# Side-chain swaps in a minibinder against a Legionella isomerase

The starting design was a helical minibinder of 68 residues, modelled against 5-carboxymethyl-2-hydroxymuconate Delta-isomerase from Legionella.

Target sequence: MPLIILEYSNNIYPTPDIKAFFAKIHQLLEKELPTQLSSCKSRCVVHDSFYIGDGSIKNAFTHLAIKIMPGRTVEKKQQVLKEVMDIMNEFFQRYEGSMNLQKSVELMDLDVHYLKDFKSA

Starting binder: LSPFVRELMREFGLPLFDAEQVGHYADLVKRKGDLRRYDSIRQYLRESGVSEKDVERIVELAKEEVAQ

Folding the sequences together gives this model.
């Protein structure tokens, strides 16, 4: 069940439309993994304290971590990562030229010790 | 666009993006009480090539904005 965490430094402003960003990520994962849309859960953490490189306040980061059920091939994961990065670039491109923004994404398998509450039929 | 951001652009000639960053940090002080953001304003303006005189003046205006 996809767990999605977006993190970024609080010197990114104006913030992108985070709900629209997550909606687009969820639609991609639904289609491409595939997965159920209702299973995707996203959250955002904005960091008030951070230090990047030489400490310039114009250095910024954004990082997206996605955890999914195991079993997809390396090729599938690489395809999804590329498409996810395209969405990242779309939503965070406005800071180019004004900030030194570093963007990263990672896609990981959920731990074997993962349990979700299941509804009975 | 807030009146404060417009004033920064008009009075100091700040580009929109820079004025919005200053406004953002002032808003963080106002909403969260995070006084460290005044130092963020100073650092941002210095790194943007703003004179020390204007940096000090802008921080004073930010404090007035927060106090409202």
């Amino acid at each position: 069940m996809p767990l999605i965490i977006l993190e970024y430094s609080n010197n990114i402003y104006p913030t992108p439309d985070i709900k629209a960003f997550f909606a687009k990520i969820h639609q991609l994962l639904e289609k491409e993994l595939p997965t159920q849309l209702s299973s995707c859960k996203s959250r955002c953490v904005v960091h008030d304290s951070f230090y990047i490189g030489d400490g310039s306040i114009k250095n910024a980061f954004t990082h997206l971590a996605i955890k999914i059920m195991p079993g997809r091939t390396v090729e599938k994961k690489q395809q999804v990562l590329k498409e996810v990065m395209d969405i990242m670039n779309e939503f965070f491109q406005r800071y180019e030229g004004s900030m030194n923004l570093q963007k990263s994404v990672e896609l990981m398998d959920l731990d074997v010790h993962y349990l979700k509450d299941f509804k009975s039929a | 666009l807030s009146p404060f951001v417009r004033e920064l652009m008009r009075e100091f000639g700040l580009p929109l993006f820079d004025a919005e960053q200053v406004g953002h940090y002032a808003d963080l002080v106002k909403r969260k009480g995070d006084l460290r953001r005044y130092d963020s304003i100073r650092q941002y303006l210095r790194e943007s090539g703003v004179s020390e005189k204007d940096v000090e003046r802008i921080v004073e205006l930010a404090k007035e904005e927060v106090a409202q």

The binder's second and third helices lay across a site formed mostly by target loops. From helix 2, Phe17 rested on the target's Tyr95, Ser98 and Met99, while Gln21 and His24 flanked its Tyr13. The binder's Tyr25, Gln43 and Tyr44 gathered around target Ile57, and helix 3 made hydrogen bonds to target Ser49 and the Gly55–Lys58 stretch.

All structures and outcomes here were computed, not measured in a laboratory. Each candidate was made from, and compared with, the current lead, the best design up to that point.

## F17E + E47G

The candidate carrying F17E + E47G ranked lower than the starting design and could not be placed reliably on the target. It gave up both the Phe17 ring and the Glu47 side chain, which had hydrogen-bonded to target Ser56 and the Ile57 backbone. Either loss could have been responsible.

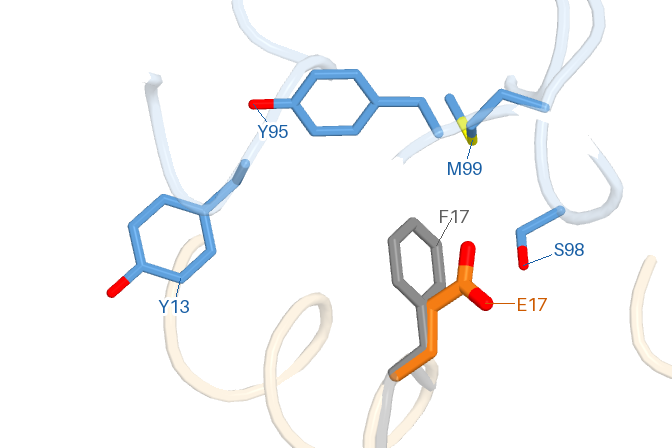
F17E overlaid on the earlier pose near target Tyr13, Tyr95, Ser98 and Met99, with the old side chain gray, the new one orange and target residues blue. In every panel, a dashed line is a polar contact in that particular model; the discussion ignores those that don't recur across predictions.

## R37A + E47R

R37A + E47R also scored below the starting design, with no dependable binding pose. Arg37 had only grazed target Asn10 and Asp48, whereas Glu47 was closely engaged. Arginine cannot accept hydrogen bonds as a carboxylate does and would bring positive charge near target Lys58, although the swaps were not tested separately.

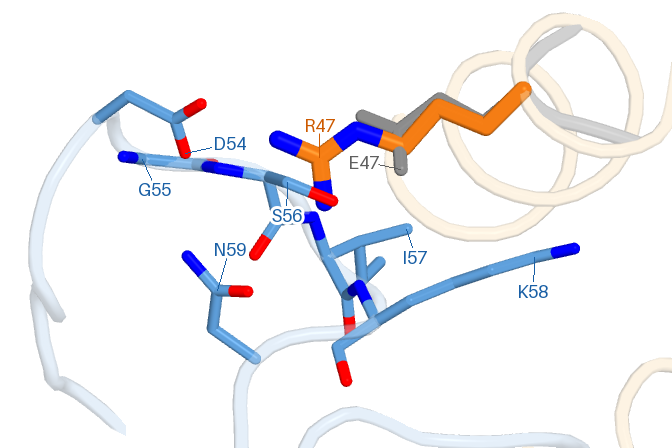
E47R overlaid on the earlier pose beside target residues Asp54 to Asn59.

## R6K + Q21M

With R6K + Q21M, the design ranked far higher and became the current lead. Neither residue at position 6, in helix 1, touched the target consistently. Met21 gave up glutamine's hydrogen bond to the backbone of target Tyr13 but packed against Asn11, Tyr13 and Met99, while binder Phe17 lost contact with Tyr95. A flexible, nonpolar side chain filling this patch is a plausible explanation, though a contribution from Lys6 cannot be excluded.

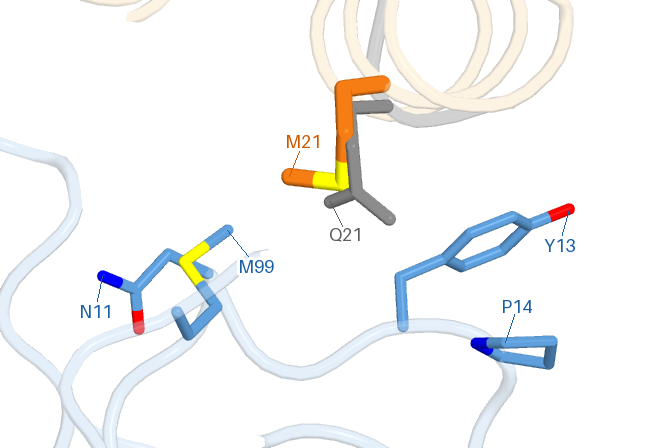
Q21M among target Asn11, Tyr13, Pro14 and Met99.

## L28M

The L28M candidate was predicted to bind more weakly than the current lead. Both side chains lay against target Asn10 from helix 2, and binder Glu20 gained packing on target Tyr13, so the contacts did not account for the decline.

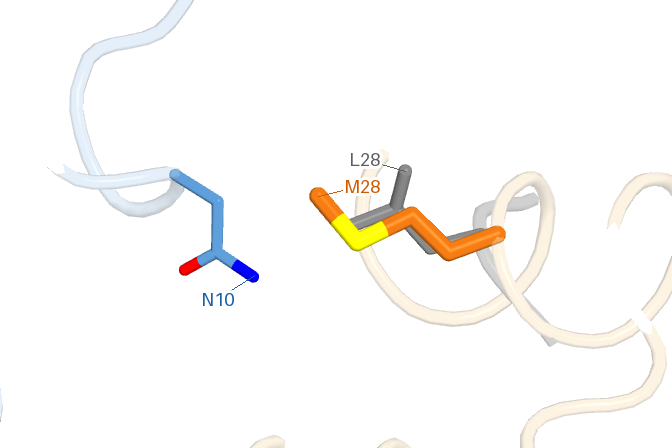
L28M next to target Asn10.

## P3A

P3A scored above the current lead and replaced it. Position 3, in helix 1, had no persistent target contact before or after. Any benefit was presumably indirect, perhaps through the conformation of the start of that helix.

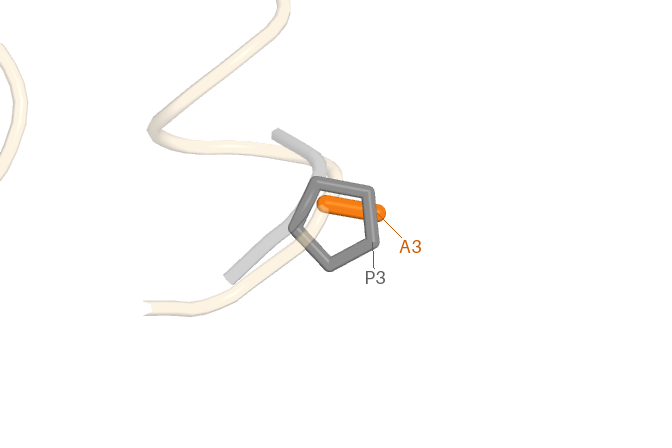
P3A, with no target residue near enough to be drawn.

## E64R

The swap E64R ranked lower. This helix 4 position stayed clear of the target with either charge. The reversal may have altered the binder's own electrostatics, but the interface offered no explanation.

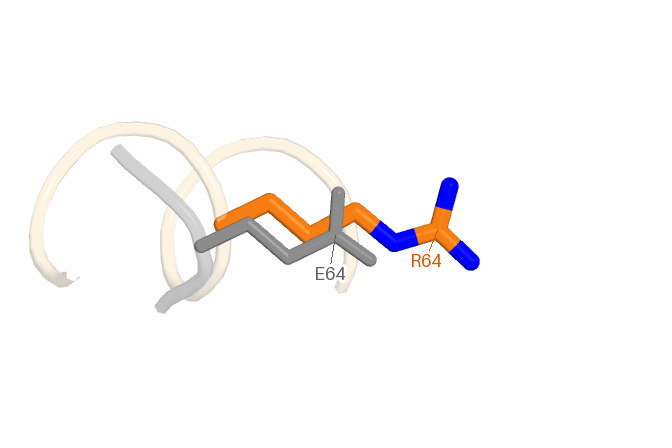
E64R, with no target residue within drawing distance.

## M21A

M21A weakened predicted binding. Alanine still touched target Tyr13 but no longer reached Asn11 or Met99, and the salt bridge between binder Lys32 and target Asp48 disappeared. This single swap supported the inference that methionine's reach mattered at position 21.

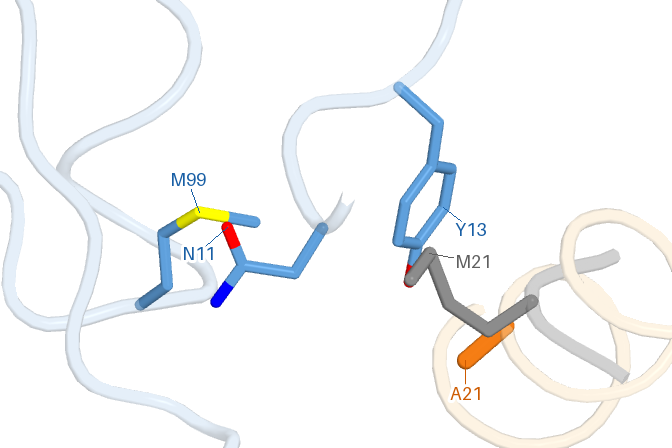
M21A facing target Asn11, Tyr13 and Met99.

## Q43Y

Q43Y scored far below the current lead, and its position on the target became uncertain. Gln43 had hydrogen-bonded to the backbone of target Gly55 while lying against Ile57. A rigid aromatic ring probably could not reproduce the placement of that slender amide.

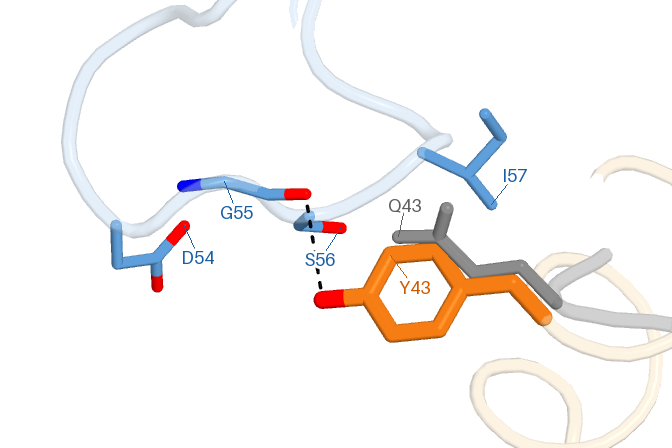
Q43Y beside target Asp54, Gly55, Ser56 and Ile57.

## R36A + E47R

The pair R36A + E47R ranked far lower and yielded no trustworthy pose. Alanine removed the side chain that had hydrogen-bonded to target Ser49, and arginine again replaced the carboxylate at target Ser56. The recurrence cast suspicion on E47R without isolating it.

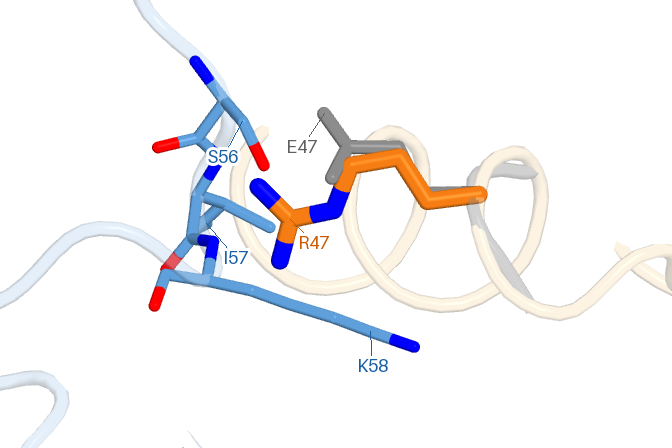
E47R overlaid on the earlier pose near target Ser56, Ile57 and Lys58.

## R36W

For R36W, predicted binding was much weaker, and no pose could be assigned with confidence. Tryptophan replaced a flexible cation near target Asp48 and Ser49 with a bulky, neutral ring. Poor fit against this polar patch may have mattered, beyond any loss of the Ser49 hydrogen bond.

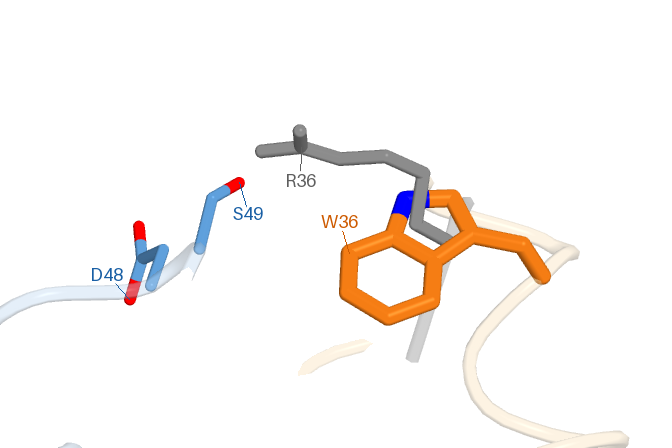
R36W near target Asp48 and Ser49.

## E20I + Q43L

E20I + Q43L ranked far below the current lead. Ile20 packed on target Tyr13, which glutamate had only brushed, and Leu43 kept the contact with target Ile57 but lost the hydrogen bond to Gly55. That loss would fit the Q43Y result, although the swap at position 20 may also have been costly.

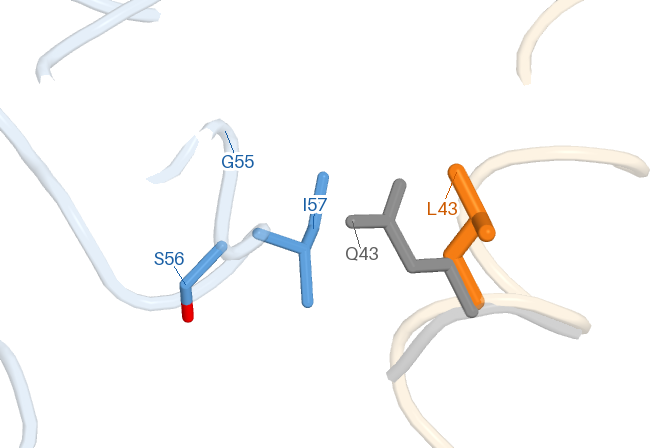
Q43L against target Gly55, Ser56 and Ile57.

## M21S + E47R

The M21S + E47R candidate scored far lower and lacked a reliable placement. Serine is too short and polar to replace methionine's packing on target Asn11, Tyr13 and Met99, and Glu47 was removed as well. Both contact helices were changed, so their contributions could not be separated.

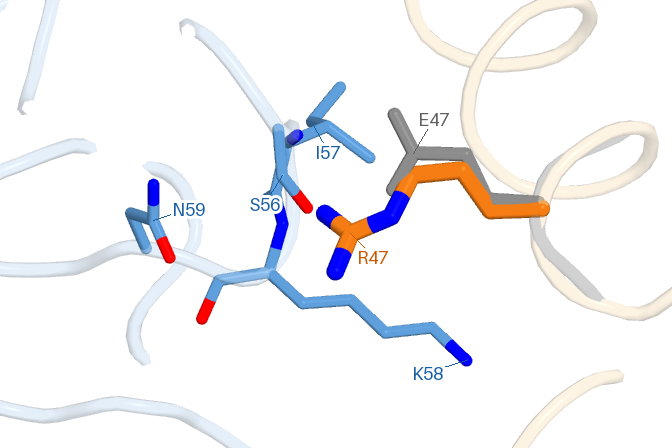
E47R overlaid on the earlier pose alongside target Ser56, Ile57, Lys58 and Asn59.

## D34E

D34E was predicted to bind much more weakly. Both acids sat in a binder loop close to the like charge of target Asp48. With glutamate, binder Phe17 regained target Tyr95, but Met21 parted from Met99, Leu28 from Asn10 and Arg36 from Ser49. These scattered changes suggest that one extra methylene shifted the binder's seating.

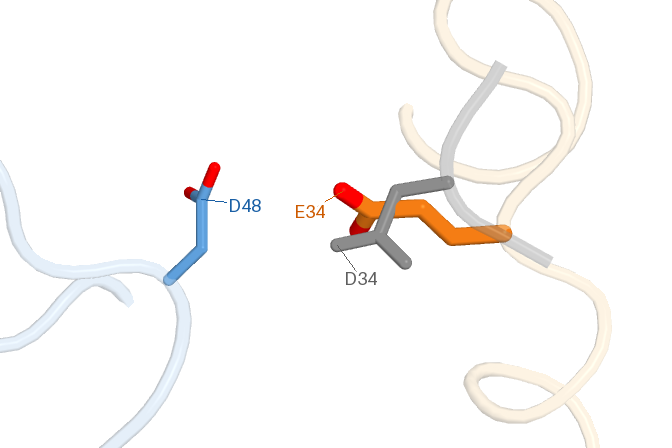
D34E close to target Asp48.

## H24D

H24D ranked far lower, leaving the binding mode unresolved. His24 had both hydrogen-bonded to the backbone of target Asn10 and packed on Tyr13. Aspartate is shorter, lacks a ring and normally cannot donate a side-chain hydrogen bond, so it probably served neither role.

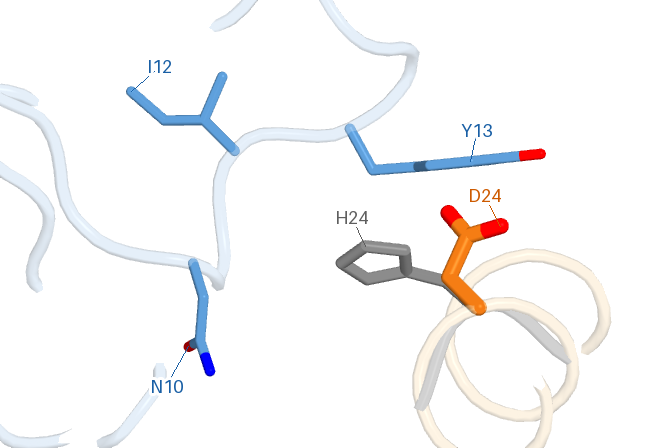
H24D overlaid on the earlier pose near target Asn10, Ile12 and Tyr13.

## E20Y

With E20Y, the design scored well below the current lead. Like the glutamate, the new ring merely skimmed target Tyr13. The contacts left this large drop unexplained, though it showed that position 20 was sensitive on its own.

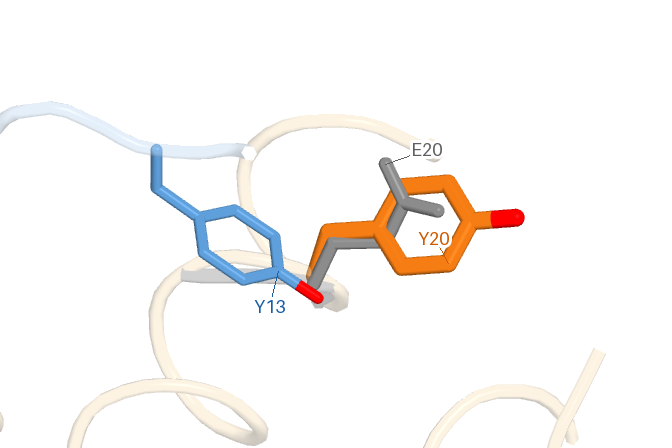
E20Y beside target Tyr13.

## S40D

S40D was predicted to bind more tightly and was carried forward. In helix 3, Asp40 packed against target Ile57, which serine had scarcely reached. Binder Asp34 no longer sat close to target Asp48, and Arg36 lost its hydrogen bond to Ser49. Added packing and reduced repulsion may have outweighed that bond, which was evidently dispensable.

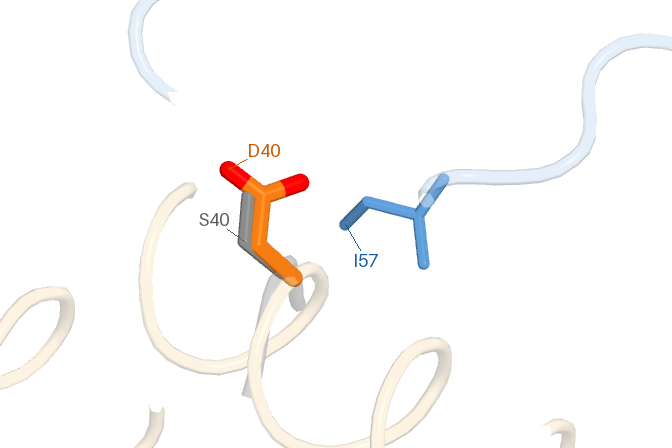
S40D against target Ile57.

## E47M

E47M ranked far below the current lead and gave no convincing pose. Methionine is similar in length to glutamate but cannot match its hydrogen bonds to target Ser56 and the Ile57 backbone. As a lone swap, it pointed to the carboxylate's importance, consistent with the earlier glycine and arginine candidates.

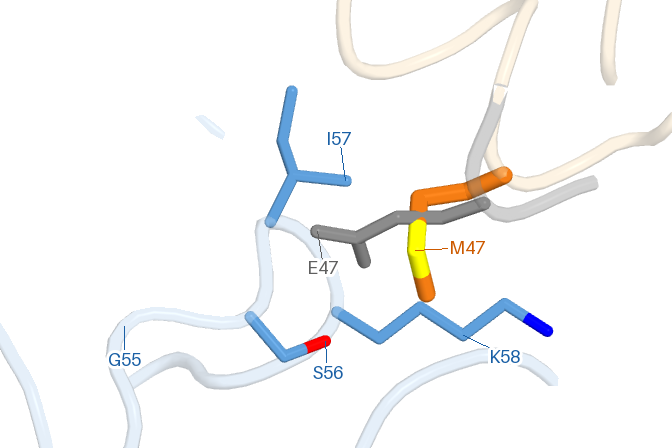
E47M near target Gly55, Ser56, Ile57 and Lys58.

## The resulting design and the target's preferences

The best design overall carried P3A + R6K + Q21M + S40D. It ranked far higher than the start, and its interface was predicted with confidence.

Final binder: LSAFVKELMREFGLPLFDAEMVGHYADLVKRKGDLRRYDDIRQYLRESGVSEKDVERIVELAKEEVAQ

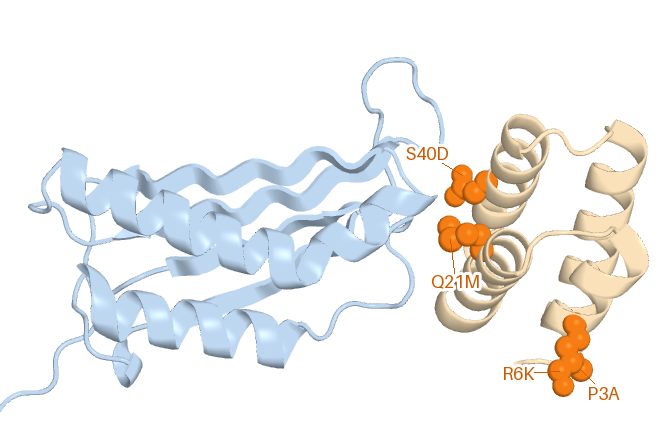
The final complex, with the target pale blue, the binder pale orange and side chains differing from the start as orange spheres.

On helix 2, the predictions favored a long, nonpolar side chain at position 21, where methionine spanned target Asn11, Tyr13 and Met99. They also favored histidine at 24, bonding to the Asn10 backbone while resting on Tyr13, with glutamate at 20 and leucine at 28. Binder Phe17 on target Ser98 and the Lys32 salt bridge to target Asp48 completed this face, though neither was changed alone.

On helix 3, the predictions favored packing around target Ile57 combined with hydrogen bonds to its loop: aspartate at 40, a glutamine amide at 43 for the Gly55 backbone, and a glutamate carboxylate at 47 for Ser56 and the Ile57 backbone. Binder Tyr25, from helix 2, and Tyr44 also enclosed Ile57, and Ser48 bonded to target Lys58, but these were never varied.

The predictions argued against shortening position 21, giving up the polar groups at 24, 43 or 47, placing the tested aromatic rings at 20, 36 or 43, and lengthening the acid at 34 beside target Asp48.